Biochemist: The target is a spike base protein of the RCAP_Rcc01079 family from an unclassified Thioclava, possibly a single domain: MADDYHGITSLTGPALNGFAIAPDDDADLAQVTRGIYLGQGGDLRVTLAGGQTVTFSNIAAGGIHGLRIRRVWASGTTATEMVGLY

The starting antibody Fv, numbered sequentially along each chain, is: VH: EVQLVQSGAEVKKPGASVKVSCKASGFKSSYFDIHWVRQRPGQGLEWIGWIDDPQDAIMFDPKFQGKARITVDASISTAYLELSRLRSDDTAVYYCSRGTMGYWGQGTLVTVSS VL: AVVMTQTPLSLPVTLGQPASISCKSSQSLVDEFGVSFLNWFQQRPGQSPKRLIYLASLRSSGVPDRFSGSGSGTDFTLKISRVEAEDLGVYYCWQNLHFPLTFGQGTKLEIK

Structural biologist: Every structure and binding outcome here is a computational prediction rather than a measurement.

Biochemist: Take heavy-chain tyrosine 31 to phenylalanine, with light-chain aspartate 31 to valine and leucine 55 to asparagine. The tyrosine covers target Gly41, Gly42 and Asn58 through Ala60, the aspartate grazes Ile64, and the leucine meets Tyr37 and Val83. How does affinity change?

Structural biologist: It is predicted to fall sharply, and no reliable pose emerges. Losing the hydroxyl or the greasy leucine could matter, but the changes can't be separated.

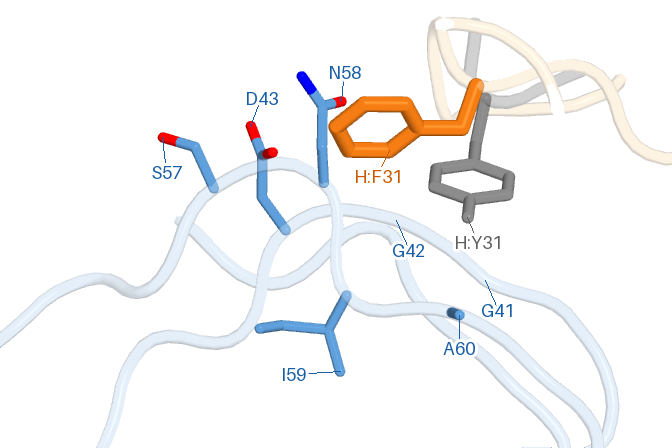
Heavy-chain tyrosine 31 to phenylalanine, overlaid on the earlier pose near target Gly41 and Asn58, with the old side chain gray, the new orange and the target blue. The close-ups each come from a single predicted structure, whose polar contacts are dashed; the discussion ignores those that don't recur across predictions.

Biochemist: Next come heavy-chain serine 29 to threonine, and light-chain phenylalanine 33 to histidine and serine 57 to histidine. Ser29 hydrogen-bonds to the target's Gly41 backbone and touches Thr78, Phe33 rests on Ile64, and Ser57 has no stable contact. Does binding get worse or better?

Structural biologist: Neither, in the predictions. Thr29 trades those contacts for target Gly42, His33 keeps Ile64 and adds a backbone bond with Ala15, and His57 stays unengaged. Gains and losses may cancel.

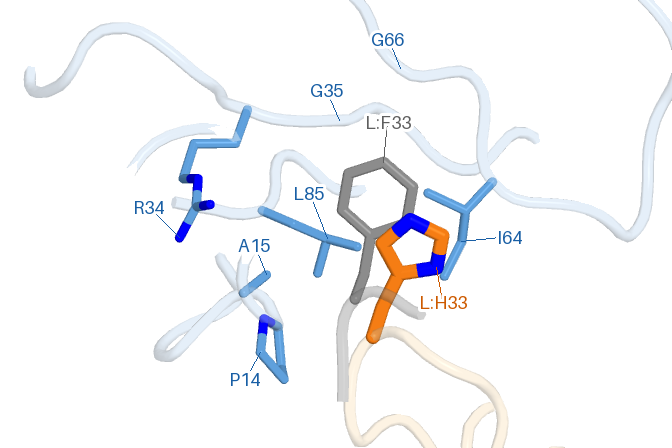
Light-chain phenylalanine 33 to histidine, near target Ala15 and Ile64.

Biochemist: Would heavy-chain tyrosine 31 to leucine and tyrosine 103 to phenylalanine hold more firmly? The first spans the target's Gly41 and Asn58 loops, and the second touches Gln40.

Structural biologist: No, much less firmly by prediction, with no dependable pose. Both changes remove a hydroxyl, so polar groups may matter on these loops.

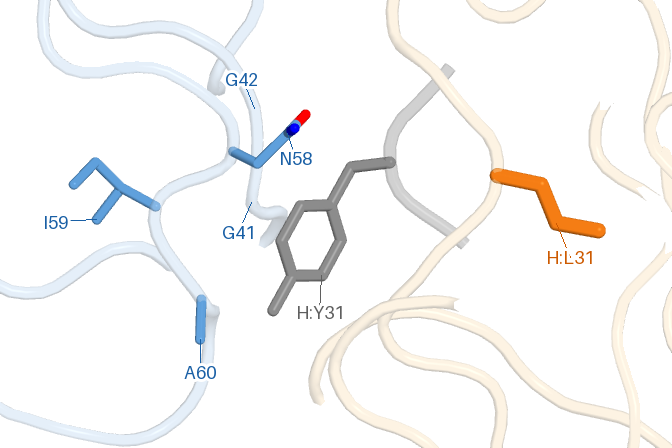
Heavy-chain tyrosine 31 to leucine, near target Gly41 and Asn58.

Biochemist: Consider heavy-chain threonine 100 to valine and light-chain phenylalanine 33 to tyrosine. Thr100 hydrogen-bonds to the target's Gly39 backbone and touches Ala61, while Phe33 meets Ile64. Weaker or stronger?

Structural biologist: Neither, as modelled. The pose shifts, and Val100 leaves target Gly39 to sit against Ala61 and Gly62. Tyr33 keeps Ile64, reaches Arg34 and bonds to the Gly66 backbone, perhaps compensating.

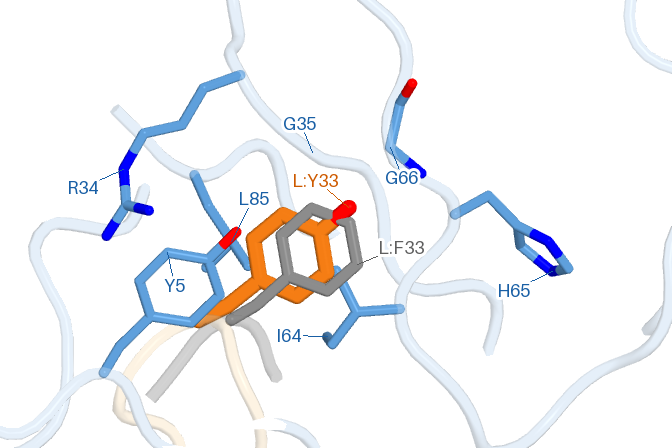
Light-chain phenylalanine 33 to tyrosine, near target Arg34, Ile64 and Gly66.

Biochemist: Do heavy-chain tyrosine 31 to asparagine and light-chain leucine 55 to methionine improve binding? They replace the ring over the target's Gly41 and Asn58 loops and the leucine against Tyr37 and Val83.

Structural biologist: No, predicted binding is far worse, and the pose is uncertain. Asparagine may be too short to bridge the loops, or flexible methionine may fit poorly.

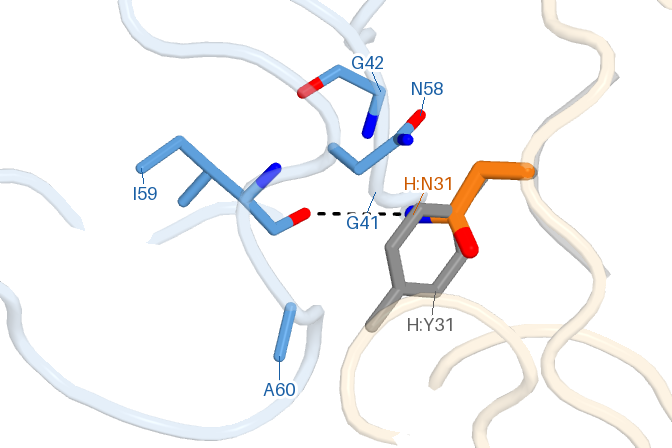
Heavy-chain tyrosine 31 to asparagine, near target Gly41 and Asn58.

Biochemist: Do light-chain phenylalanine 37 to methionine and serine 57 to asparagine reduce binding? The phenylalanine lies against target Tyr37 and Ile64, and the serine has no lasting partner.

Structural biologist: No, predicted binding increases, and this becomes the parent sequence. Met37 keeps only target Ile64, and Asn57 stays free. Heavy-chain Thr100 now touches target Gly62, and light-chain Asn96 bonds to its backbone. A slimmer side chain may let those neighbours approach.

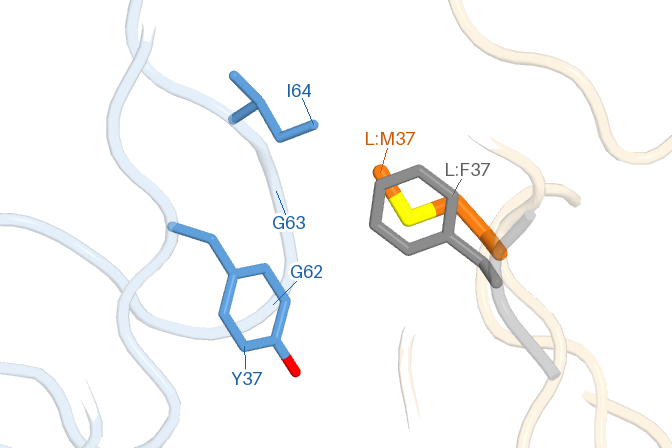
Light-chain phenylalanine 37 to methionine, near target Tyr37, Gly62 and Ile64.

Biochemist: On that parent, how do heavy-chain tyrosine 31 to alanine and light-chain leucine 55 to isoleucine affect affinity? The tyrosine still covers both target loops, and the leucine touches target Tyr37.

Structural biologist: They probably lower it greatly, with no trustworthy pose predicted. Alanine offers neither reach nor a polar tip, though isoleucine's different branching could also be responsible.

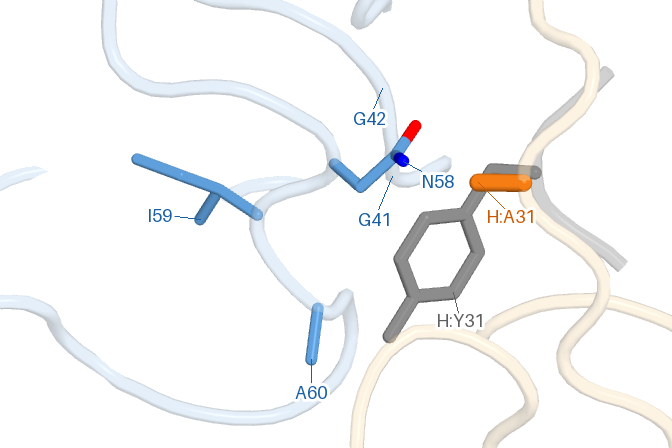
Heavy-chain tyrosine 31 to alanine, near target Gly41 and Ile59.

Biochemist: What about heavy-chain tyrosine 31 to glutamine and glutamine 55 to arginine? Tyr31 lies across those same loops, and Gln55 bonds to the target's Asn58 backbone. Worse or better?

Structural biologist: Better, according to the predictions, so both enter the parent sequence. Gln31 touches target Gly41 and hydrogen-bonds to Asn58 and the Ile59 backbone. Arg55 lies on Ala60 and bonds to the Ala61 backbone. Long polar side chains seem to suit this exposed backbone, though the credit can't be divided.

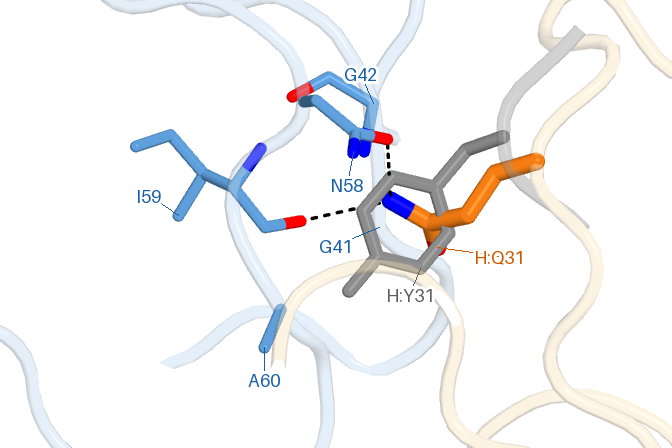
Heavy-chain tyrosine 31 to glutamine, near target Gly41, Asn58 and Ile59.

Biochemist: Would heavy-chain aspartate 53 to glutamate, with light-chain tyrosine 54 to tryptophan and asparagine 96 to isoleucine, grip more firmly? Asp53 brushes target Asn58, Tyr54 meets Tyr37 and Val83, and Asn96 bonds to the Gly62 backbone.

Structural biologist: No, the predicted grip is far weaker, without a credible pose. Isoleucine's side chain cannot hydrogen-bond, and the other two add bulk that may not fit.

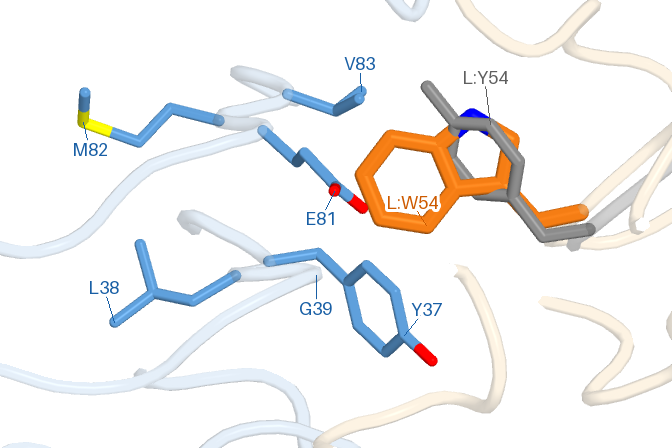
Light-chain tyrosine 54 to tryptophan, near target Tyr37 and Val83.

Biochemist: Take heavy-chain lysine 28 to methionine and proline 54 to threonine, with light-chain methionine 37 to leucine. Lys28 touches target Thr78, Pro54 touches Asn58 and Ala60, and Met37 touches Gly63 and Ile64. Weaker or stronger?

Structural biologist: Much weaker, as computed, in a shifted pose. Met28 keeps target Thr78, but Thr54 loses Ala60 and Leu37 only skims Gly62. Heavy-chain Gln31 also loses a bond to target Asn58. New backbone bonds elsewhere apparently don't make up for this.

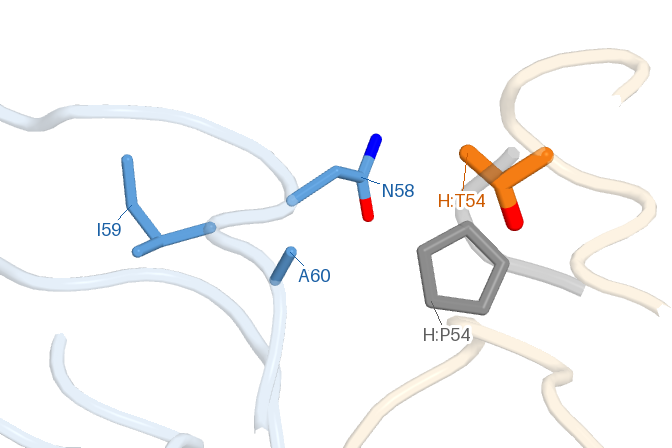
Heavy-chain proline 54 to threonine, near target Asn58 and Ala60.

Biochemist: Do heavy-chain arginine 55 to asparagine and light-chain leucine 55 to valine help binding? The arginine engages target Ala60 and the Ala61 backbone, and the leucine meets Tyr37.

Structural biologist: No, predicted binding drops steeply. Val55 still touches target Tyr37, but Asn55 hardly reaches Ala60 and loses the Ala61 bond. Light-chain Asn96 also releases target Gly62. Shortening the arginine is a plausible cause.

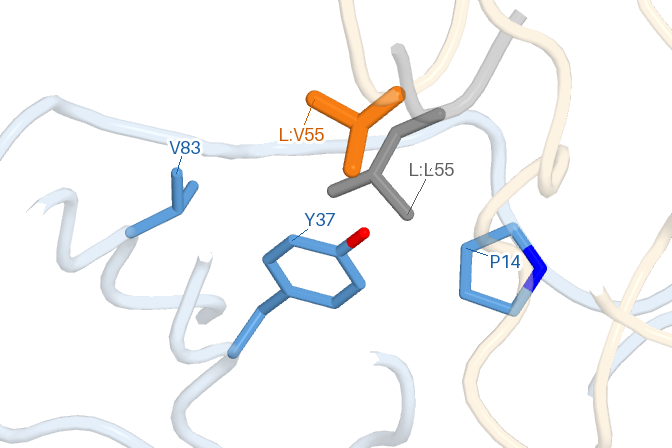
Light-chain leucine 55 to valine, near target Tyr37 and Val83.

Biochemist: Do heavy-chain proline 54 to lysine and light-chain phenylalanine 33 to valine reduce binding? Pro54 sits against target Asn58 and Ala60, and Phe33 against Ile64 and Gly66.

Structural biologist: Yes, heavily in the predictions, leaving no convincing pose. Lysine may crowd the loop, while valine lacks the ring that histidine and tyrosine preserve.

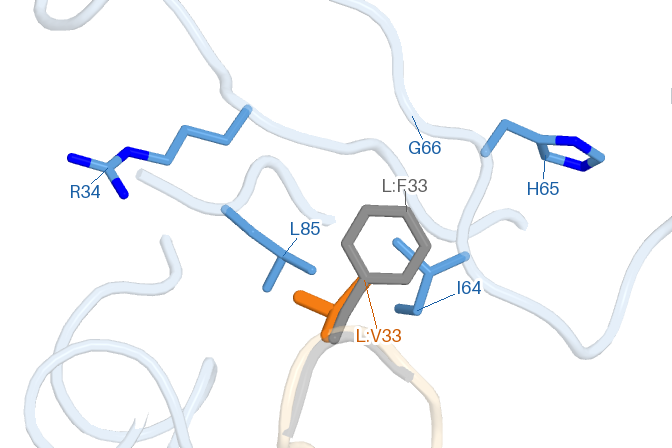
Light-chain phenylalanine 33 to valine, overlaid on the earlier pose near target Ile64 and Gly66.

Biochemist: Now heavy-chain proline 54 to glycine and glycine 99 to serine, with light-chain asparagine 57 to alanine. Pro54 meets target Asn58 and Ala60, Gly99 grazes Gly39, Gln40 and Ala61, and Asn57 has no steady partner. How does affinity respond?

Structural biologist: It is predicted to rise, making this the parent sequence. The pose shifts, Gly54 only brushes the target, and Ala57 stays free. Ser99 hydrogen-bonds to target Gln40, while heavy-chain Ser29 engages Gln40, Gly41 and Thr78. The added hydroxyl and glycine's flexibility may together seat the loops better.

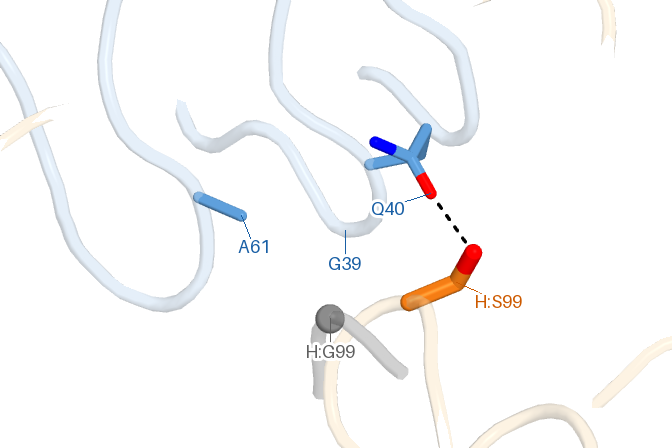
Heavy-chain glycine 99 to serine, near target Gly39, Gln40 and Ala61.

Biochemist: Consider heavy-chain glutamine 31 to tyrosine and threonine 100 to valine, with light-chain phenylalanine 33 to tyrosine. Gln31 bonds to target Asn58 and Ile59, Thr100 to Gly39 and Gly62, and Phe33 engages Arg34, Ile64 and Gly66. Worse or better?

Structural biologist: Far worse, by prediction. In a shifted pose, Tyr31 covers more surface and bonds to target Ala61, and Tyr33 bonds to Gly66. Yet the hydrogen bonds from positions 31 and 100 that you list disappear, as does Ser99's to target Gln40. Broader packing seems a poor substitute for that network.

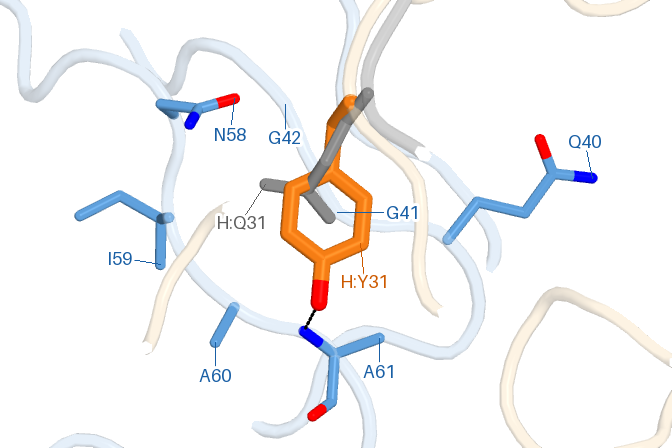
Heavy-chain glutamine 31 to tyrosine, near target Asn58, Ile59 and Ala61.

Biochemist: Would heavy-chain serine 29 to glycine and glycine 54 to serine hold more firmly? Ser29 touches target Gln40 and Thr78 and bonds to the Gly41 backbone, while Gly54 skims Asn58 and Ala60.

Structural biologist: No, far less firmly in the model. Ser54 settles against target Asn58 and Ala60, but Gly29 retains only a faint touch on Thr78. Either the lost serine contacts or reduced flexibility at 54 could explain it.

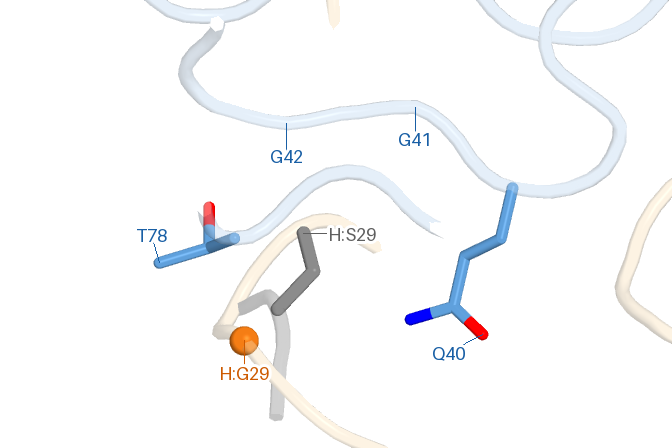
Heavy-chain serine 29 to glycine, near target Gln40, Gly41 and Thr78.

Biochemist: Take heavy-chain glutamine 31 to histidine and serine 99 to threonine. Gln31 bonds to target Asn58 and Ile59, and Ser99 to Gln40. Weaker or stronger?

Structural biologist: Neither, as predicted, so the parent sequence stays. His31 gives up those bonds, contacts target Gly41, Gly42 and Ala60, and bonds through its backbone to Gln40. Thr99 keeps its Gln40 bond. New bonds from heavy-chain Asp52 and Asp53 to target Ala61 and Asn58 may compensate.

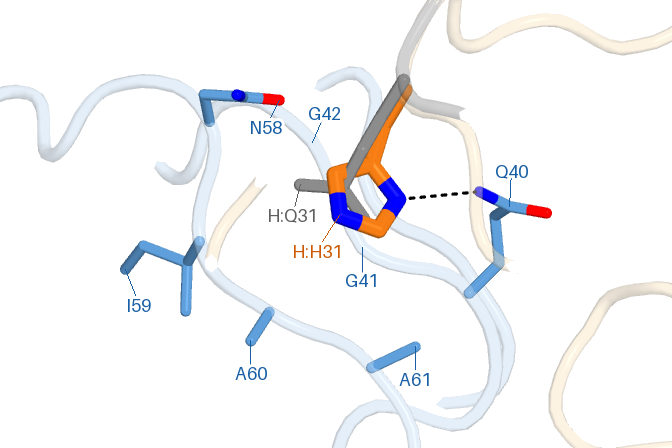
Heavy-chain glutamine 31 to histidine, near target Gln40, Gly41 and Ala60.

Biochemist: Which design is best overall, and what does this target want?

Structural biologist: The best carries heavy-chain Gln31, Gly54, Arg55 and Ser99 with light-chain Met37 and Ala57. It has a confident modelled interface and is predicted to bind far better than the start: VH: EVQLVQSGAEVKKPGASVKVSCKASGFKSSQFDIHWVRQRPGQGLEWIGWIDDGRDAIMFDPKFQGKARITVDASISTAYLELSRLRSDDTAVYYCSRSTMGYWGQGTLVTVSS VL: AVVMTQTPLSLPVTLGQPASISCKSSQSLVDEFGVSMLNWFQQRPGQSPKRLIYLAALRSSGVPDRFSGSGSGTDFTLKISRVEAEDLGVYYCWQNLHFPLTFGQGTKLEIK

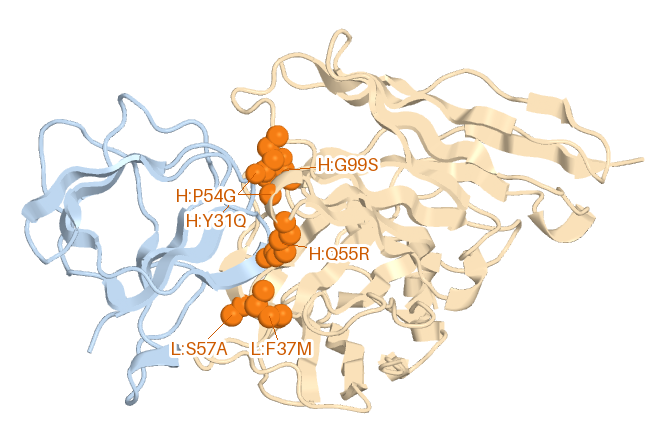
The final complex, with the target pale blue, the binder pale orange and the changed side chains as orange spheres.

Structural biologist: The predictions favor hydrogen bonding from the heavy chain to the target's Gly39 to Gly41 and Asn58 to Gly62 stretches, where small residues leave the backbone accessible. That means small hydroxyl side chains at 29, 99 and 100, long polar ones at 31 and 55, and glycine at 54.

On the light chain, they favor a ring at 33 and Val35 against target Ile64, with methionine at 37. Tyr54, Leu55 and Leu58 cover the target's Tyr37 and Val83 patch, Arg51 pairs with Glu81, and Asn96 bonds to Gly62.

They disfavor designs with short or purely greasy side chains at heavy-chain 31, a shortened heavy-chain Arg55, or a replaced light-chain Leu55. Since changes always come in groups, each preference remains an inference.